Q: The target is a DUF2922 domain-containing protein from Clostridium, with this sequence: MEYTLAMNFLTESGLKTTLSVSGVKTSLTKDEVNALMDIVISKNIFETNSGDLVKKAGAQLTQRQVTKFDVA

The starting binder is an antibody Fv: VH: EVQLVESGGGLIQPGGSLRLSCSASEFTPNIIAETWVRQAPGKGLEWVSIIILVGLIFYADSVKGRFSISRDDSRNTLYLQMNSLRAEDTAVYYCARDEDDDPSPPYGFRFQIWGQGTMVTVSS VL: QSALTQPPSASGSPGQSVTISCTGTRSDDRITRYASWYQQHPGKAPKLIISESSKRPSGVPARFSGSKSGNRASLTVSGLQTEDEADYYCSSSVRGRPVQVFGTGTKVTVL

Computed backbone of the complex, before any changes:
Amino acid sequence: MEYTLAMNFLTESGLKTTLSVSGVKTSLTKDEVNALMDIVISKNIFETNSGDLVKKAGAQLTQRQVTKFDVA
Amino acid sequence: EVQLVESGGGLIQPGGSLRLSCSASEFTPNIIAETWVRQAPGKGLEWVSIIILVGLIFYADSVKGRFSISRDDSRNTLYLQMNSLRAEDTAVYYCARDEDDDPSPPYGFRFQIWGQGTMVTVSS
Amino acid sequence: QSALTQPPSASGSPGQSVTISCTGTRSDDRITRYASWYQQHPGKAPKLIISESSKRPSGVPARFSGSKSGNRASLTVSGLQTEDEADYYCSSSVRGRPVQVFGTGTKVTVL
């Protein structure tokens, strides 16, 4: 199973942008997600055309499951 | 004070693999980010990879798909797995750490803690 | 190739000041709001000397100062001493990239 964390932010001009991370652990907590998003903002990791990321605007964890069938 | 020590460097043929280790002298729960930075002989510093908190990972384009950063908290060790090595990967590799020691979050990375470097030579 | 350009060298006599610039290489390369500066003596690891454009970490002498205006960061070493002979690198995020880059580096020589 693979989990993807999508983190949504607002830029200085108020536009939304999303940063996604694949391969995250299944037991991510709200506090861990908040801490990660706070660091993305405070360390100024990204600069966009609409300014820096300045506000957290939500996050979601998505599970992807792949079942393979050997059809020979 | 935390001390970082890199190891695992050496001479390798093109196409080979090496795993670098960066051992920390003590566990600290306040790690913000850990990074690998390399320096080819006589050249400037080049960022290679970073792991932020619990798993936000980025790579320089020049190493993406060939290098993999990882962390083993039980051993206080950061790793860099380097596959499909090329001559241009020849460099001293440093690990460095940004730790949260300020109640006001500072903007930008502050890599205050560095290892001594380990030399990787990729040559026929 | 770095998105941040520094002069390749700078020099001064003991007691003088030197100032090193760090700018985006192309018109669309941008230093973010904050820059850091690292000092590197030969054979040694880099040492952080300025963070957030102008803050000195504990233990860094007051003769090191930094500033930033627009797309230009500056490091000034006043009261130059022989131990200040080293390579100096700026570092900052660049637009559209997920991580910071290092400048091209400046070798400071004390005459």

What is the site like?

A: It combines a helical stretch, including Leu36, Ile39 and Lys43, with nearby strands and a loop beginning at Asn44. All structures and binding outcomes here are computed predictions, not assay results. Numbering is sequential along each chain; binder residues are marked heavy or light, and unmarked ones are the target's.

Q: What does heavy Y107E do?

A: It is predicted to be tolerated, changing little, so the starting design remains the baseline. In CDR-H3, tyrosine rests against Ser42, whereas glutamate only grazes Ser42 and Asn44. Gains elsewhere, including a salt bridge from light Arg95 to Glu47, may compensate.

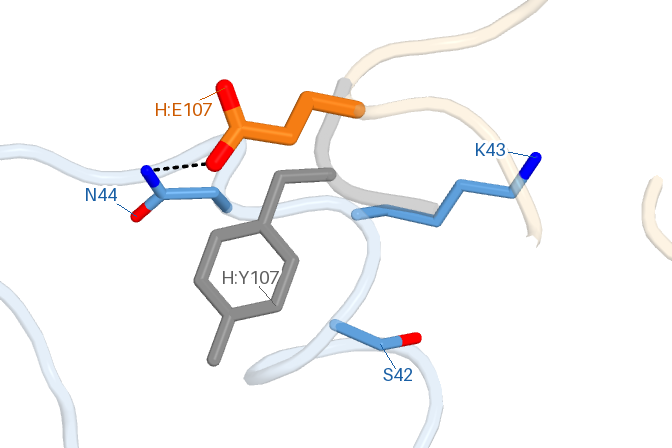
Heavy Y107E is shown with the old side chain gray, the new one orange, and target Ser42, Lys43 and Asn44 blue. Each close-up shows one of several predicted models, with close polar atoms joined by dashes; the text goes by what most predictions agree on, which may be fewer bonds.

Q: And heavy L53P with heavy Y107L?

A: This mutant is predicted to be advantageous and becomes the baseline. Proline in CDR-H2 gives up most packing against the helix, but heavy Ile52 now meets Leu36 and Ile39, and heavy Val54 reaches Leu28. The new leucine keeps the Ser42 contact. Neither substitution can be credited alone.

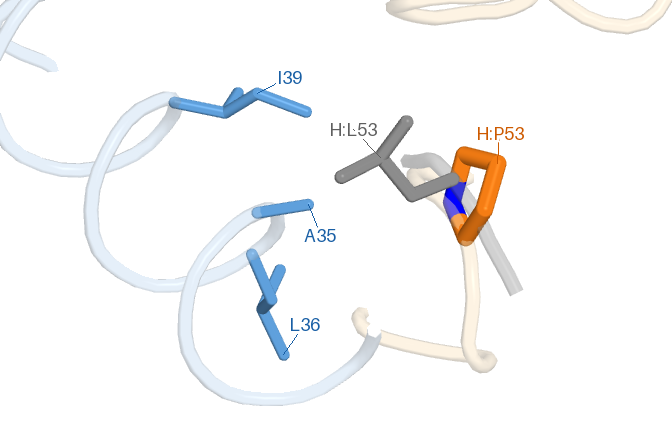
Heavy L53P is shown beside target Ala35, Leu36 and Ile39.

Q: What about heavy P53S, heavy V54L and light R95K?

A: Together they are predicted to be advantageous, and all carry forward. Heavy Leu54 retains Leu28 and Glu32 and adds Leu36, suggesting that the longer side chain better fills this largely hydrophobic patch. The serine only skims the helix, and the lysine in CDR-L3 lies against Glu47 as arginine does.

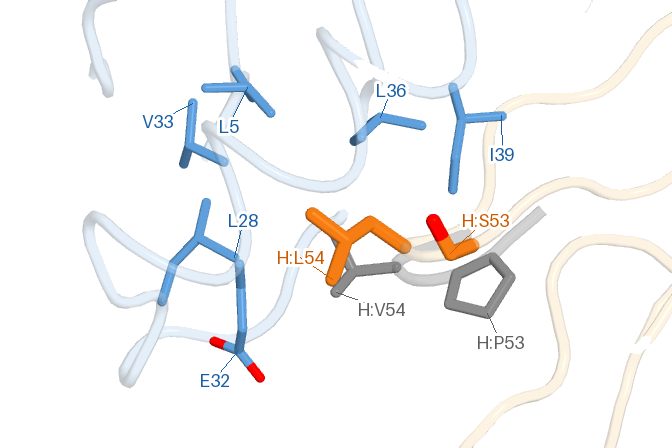
Heavy V54L and P53S appear with target Leu28, Glu32, Leu36 and Ile39.

Q: How do light R33K and P98K fare?

A: The pair is predicted to be advantageous and joins the baseline. Light position 33, in CDR-L1, loses its salt bridge to Asp52, while light Lys98 in CDR-L3 gains packing against Phe46. The contacts leave it unclear why this trade helps.

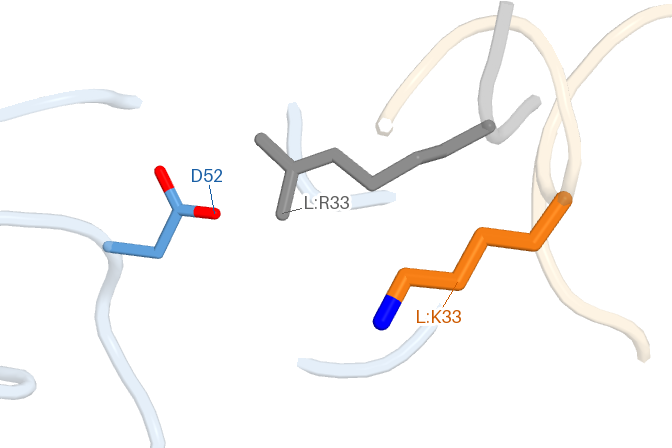
Light R33K is shown with target Asp52.

Q: What follows from heavy G55F and F58Y?

A: They are predicted to be severely damaging and are dropped. Heavy Phe55 takes over Leu28 and Leu36, while heavy Leu54 loses its packing, so the ring may displace its CDR-H2 neighbor. Heavy position 58 also shifts from Ile45 to Phe46.

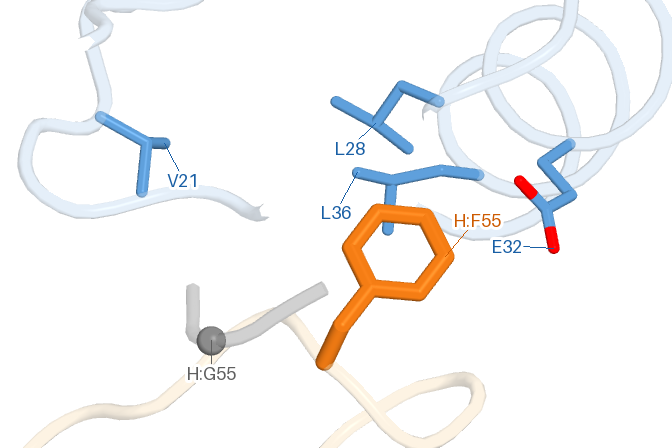
Heavy G55F appears among target Val21, Leu28, Glu32 and Leu36.

Q: And heavy L54G with heavy F109R?

A: This is predicted to be very damaging, so the baseline stands. The mutant has no reliably modelled position on the target. It plausibly loses two hydrophobic anchors: leucine against Leu28 and Leu36, and the CDR-H3 phenylalanine against Lys43 and Ile45.

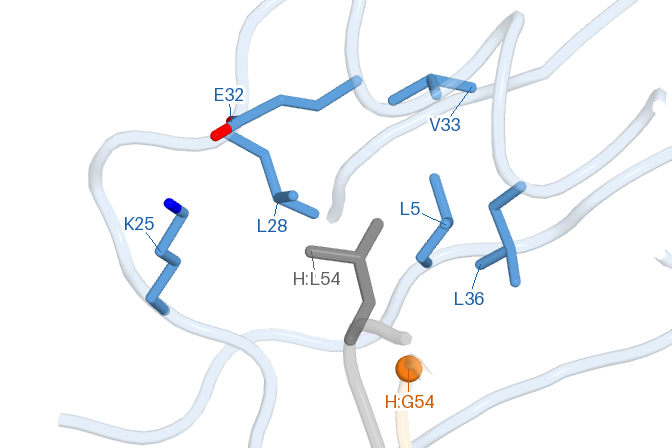
Heavy L54G is shown near target Leu28, Glu32, Val33 and Leu36.

Q: What does light V94A do?

A: It is predicted to be strongly advantageous and makes the new baseline. Valine in CDR-L3 scarcely reaches Glu47, whereas alanine forms a hydrogen bond with it, backbone to backbone. Light Lys33 also settles against Asn44. A smaller, unbranched side chain probably lets the main chains approach.

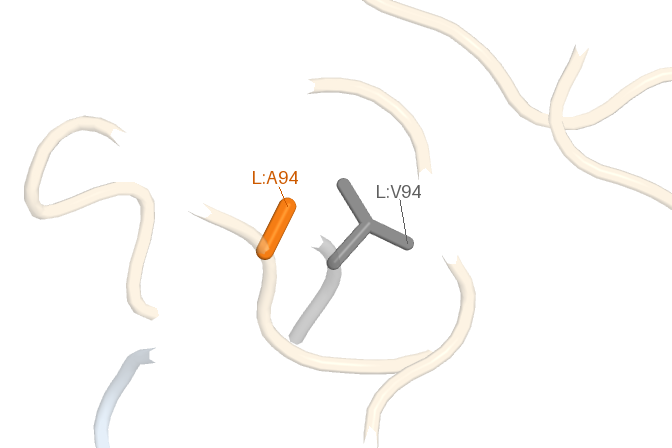
Light V94A is shown with the old binder laid onto the new pose and no target residue close enough to draw.

Q: How about heavy P106Q with light K33Y?

A: The combination is predicted to be damaging and is not kept. Tyrosine loses the lysine's backbone hydrogen bond and packing with Asn44, and light Thr32 loses its bond there too. New contacts from light Arg30 apparently fall short of compensating. The CDR-H3 glutamine, like proline, stays peripheral.

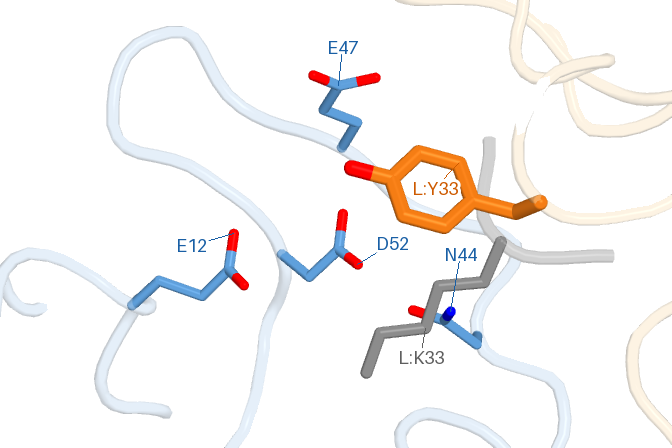
Light K33Y appears with target Glu12, Asn44, Glu47 and Asp52.

Q: And light R30N with light K98D?

A: These are predicted to be highly damaging, leaving the baseline unchanged. The CDR-L1 asparagine gains a hydrogen bond to Asp52, but aspartate finds no lasting partner and light Arg97 leaves Phe46. Making the binder more negative near Glu47 and Asp52 may contribute.

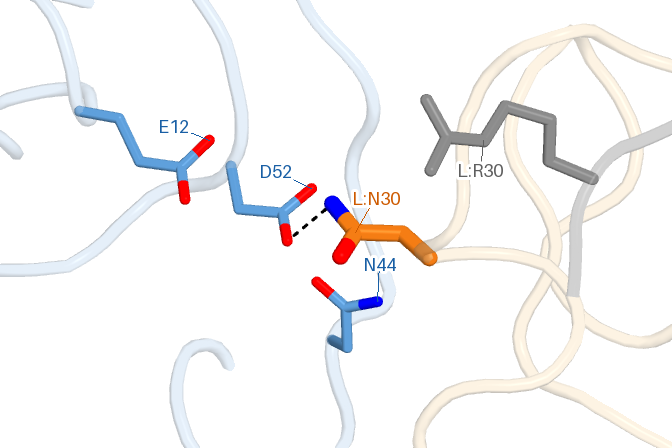
Light R30N is shown near target Glu12, Asn44 and Asp52, with the old binder laid onto the new pose.

Q: What happens with heavy L54G and L56H?

A: The mutant is predicted to be severely damaging and is set aside. Its placement is too uncertain to assign contacts. In the baseline both leucines touch Leu36, and heavy Leu56 also covers Val21; glycine and the more polar histidine probably suit that oily surface poorly.

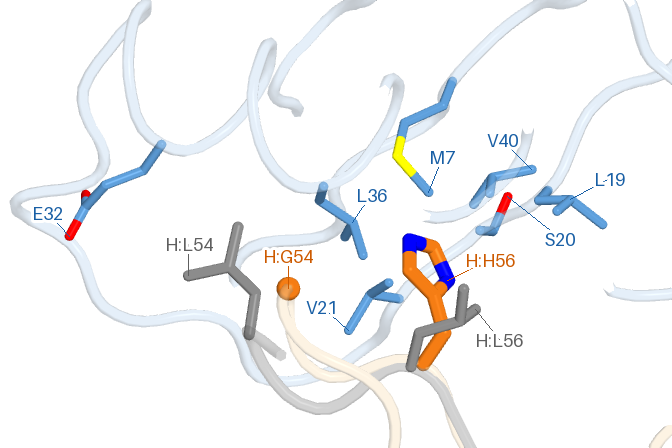
Heavy L56H and L54G are laid onto the earlier design's pose, near target Leu19, Val21, Glu32 and Leu36.

Q: What of light A94I, K95R and R97Y?

A: Predicted to be very damaging, the trio is discarded. Isoleucine loses the backbone bond to Glu47, consistent with bulk obstructing the approach, and arginine only brushes that residue where lysine packs against it. Tyrosine keeps Phe46 and adds Leu19 without rescuing the mutant.

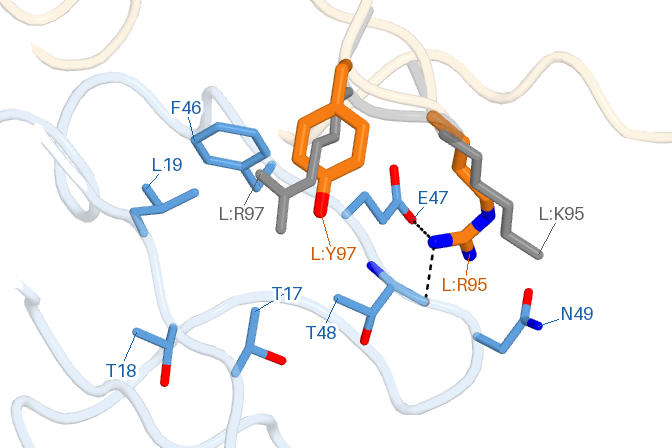
Light R97Y and K95R appear with target Leu19, Phe46, Glu47 and Thr48.

Q: And heavy L54V with light Y34W and A94G?

A: This set is predicted to be strongly damaging and is not adopted. Valine no longer reaches Leu36, and glycine loses the Glu47 bond, perhaps through excess flexibility. Tryptophan in CDR-L1 trades packing against Asn44 for a hydrogen bond to its backbone. Their effects cannot be separated.

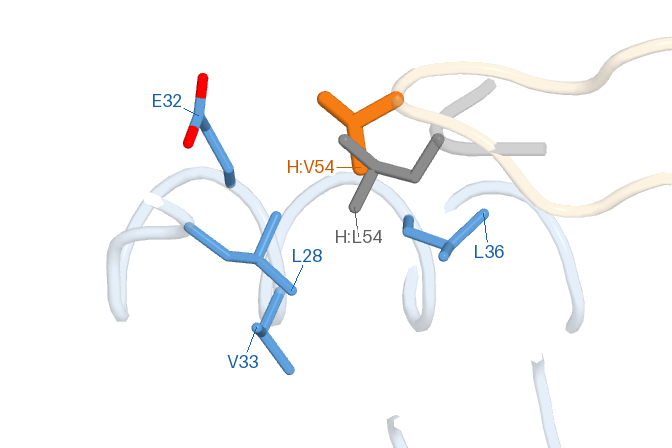
Heavy L54V is shown beside target Leu28, Glu32, Val33 and Leu36.

Q: What does heavy G108E do?

A: It is predicted to be damaging, so glycine stays in CDR-H3. The backbone bond to Lys43 survives, but the one to Ser42 goes, as does light Tyr34's packing against Asn44. Glycine may permit a backbone shape that glutamate resists.

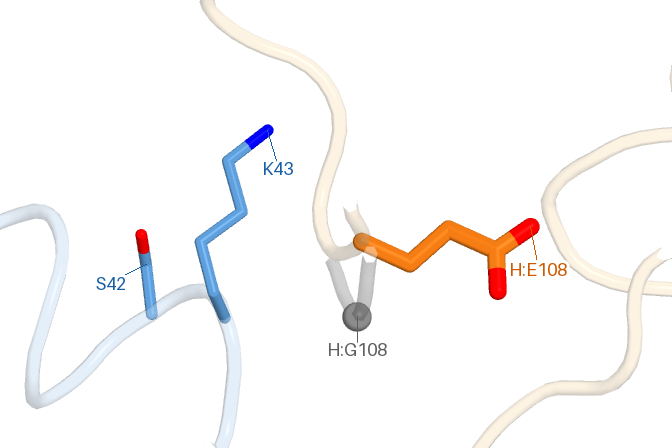
Heavy G108E appears with target Ser42 and Lys43.

Q: How do heavy I32V, heavy I52L and light V99I fare?

A: They are predicted to be damaging, and the baseline holds. The CDR-H1 valine keeps Ile39 and adds Lys43, while leucine and isoleucine firm up glancing contacts with Leu36 and Ile45, respectively. These contacts do not explain the decline.

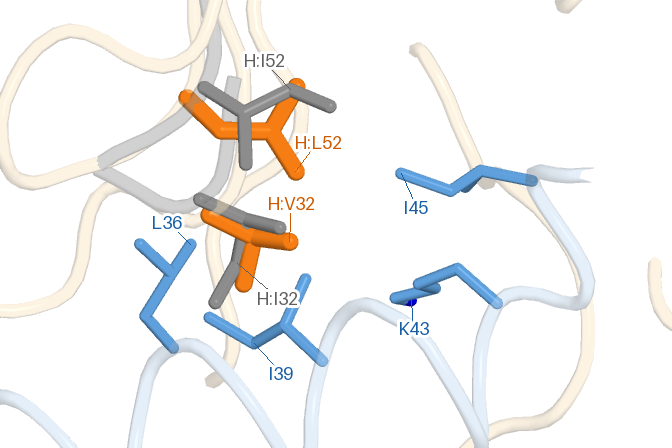
Heavy I32V and I52L are shown with target Leu36, Ile39, Lys43 and Ile45.

Q: And heavy L107Y with light V99G?

A: That pairing is predicted to be highly damaging and is dropped. Tyrosine meets Ser42 as leucine does, and glycine in CDR-L3 loses only a faint touch on Phe46. Such small contact changes hardly account for the outcome, though glycine might loosen the loop.

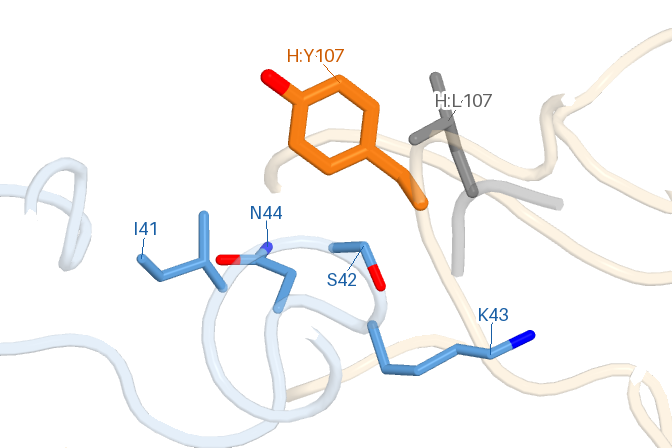
Heavy L107Y appears near target Ile41, Ser42, Lys43 and Asn44.

Q: What about heavy D98F?

A: This substitution is predicted to be severely damaging, so the CDR-H3 aspartate remains. Phenylalanine cannot replace its salt bridge to Lys43, and packing is lost elsewhere at Leu36, Ser42 and Ile45. Heavy Asp100 pairs with Lys43 instead, suggesting that the charge's exact position matters.

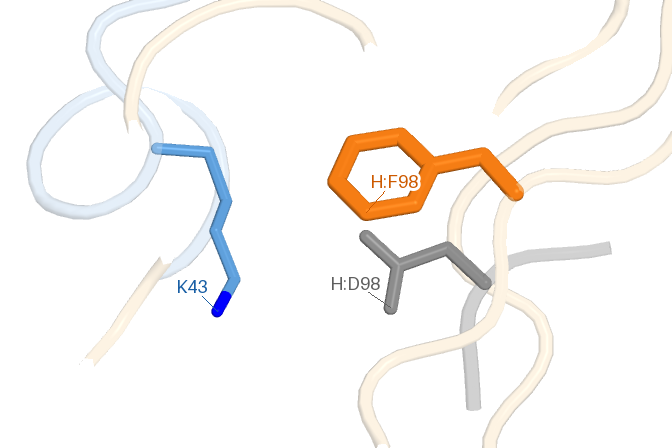
Heavy D98F is shown with target Lys43.

Q: And light Y34S?

A: It is predicted to be damaging and is not retained. Serine seems too short to reproduce the ring's packing against Asn44, and light Thr32 and Lys33 lose contacts there too. Light Arg30 gains contacts with Asn44, Glu47 and Asp52, apparently an inadequate replacement.

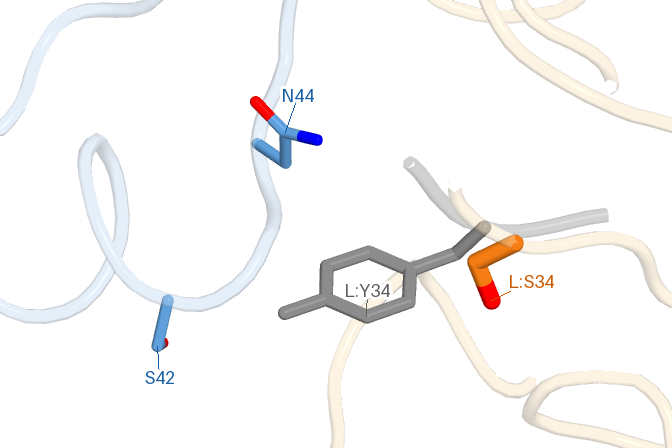
Light Y34S appears beside target Ser42 and Asn44.

Q: What comes of heavy L54V with light A94T?

A: The mutant is predicted to be very damaging, and the baseline stays. Valine gives up Leu36, while threonine loses the Glu47 backbone bond. Either loss could be responsible, though threonine fits the pattern of branched side chains failing to make that bond.

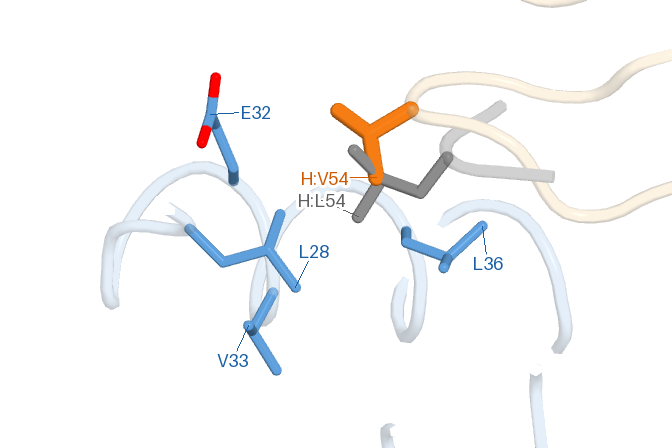
Heavy L54V is shown among target Leu28, Glu32, Val33 and Leu36.

Q: Which design is best overall?

A: The baseline carrying heavy L53S, V54L and Y107L with light R33K, V94A, R95K and P98K is predicted to bind far better than the start, with a confidently modelled interface. Its sequence is: VH: EVQLVESGGGLIQPGGSLRLSCSASEFTPNIIAETWVRQAPGKGLEWVSIIISLGLIFYADSVKGRFSISRDDSRNTLYLQMNSLRAEDTAVYYCARDEDDDPSPPLGFRFQIWGQGTMVTVSS VL: QSALTQPPSASGSPGQSVTISCTGTRSDDRITKYASWYQQHPGKAPKLIISESSKRPSGVPARFSGSKSGNRASLTVSGLQTEDEADYYCSSSAKGRKVQVFGTGTKVTVL

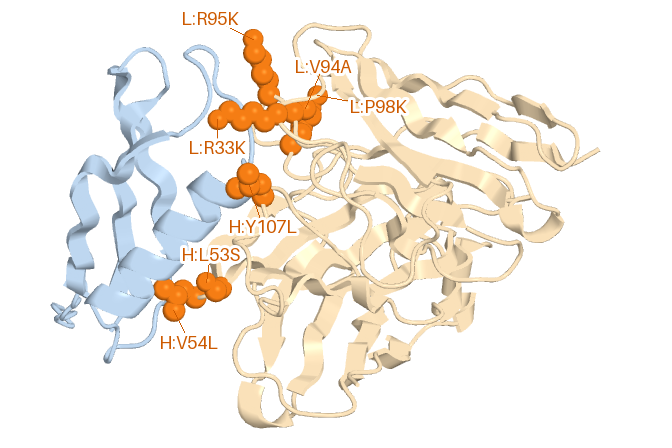
The final complex shows the target in pale blue, the binder in pale orange and side chains differing from the start as orange spheres.

Q: What does this target want from a binder?

A: The predictions favor leucines at heavy 54 and 56 over the patch around Leu36, with heavy Ile32 against Ile39 and heavy Phe58 and Phe109 around Ile45. Single substitutions give the clearest support to heavy Asp98 for pairing with Lys43, heavy Gly108 for backbone bonding to Ser42, light Tyr34 for packing against Asn44, and light Ala94 for backbone bonding to Glu47.

On the less direct evidence of combined substitutions, the predictions disfavor shortening heavy Leu54, placing a ring at heavy 55, making the light loops more negative, or using glycine at light 94. Every branched residue tried at light 94 also appears in a design with weaker predicted binding than the alanine baseline.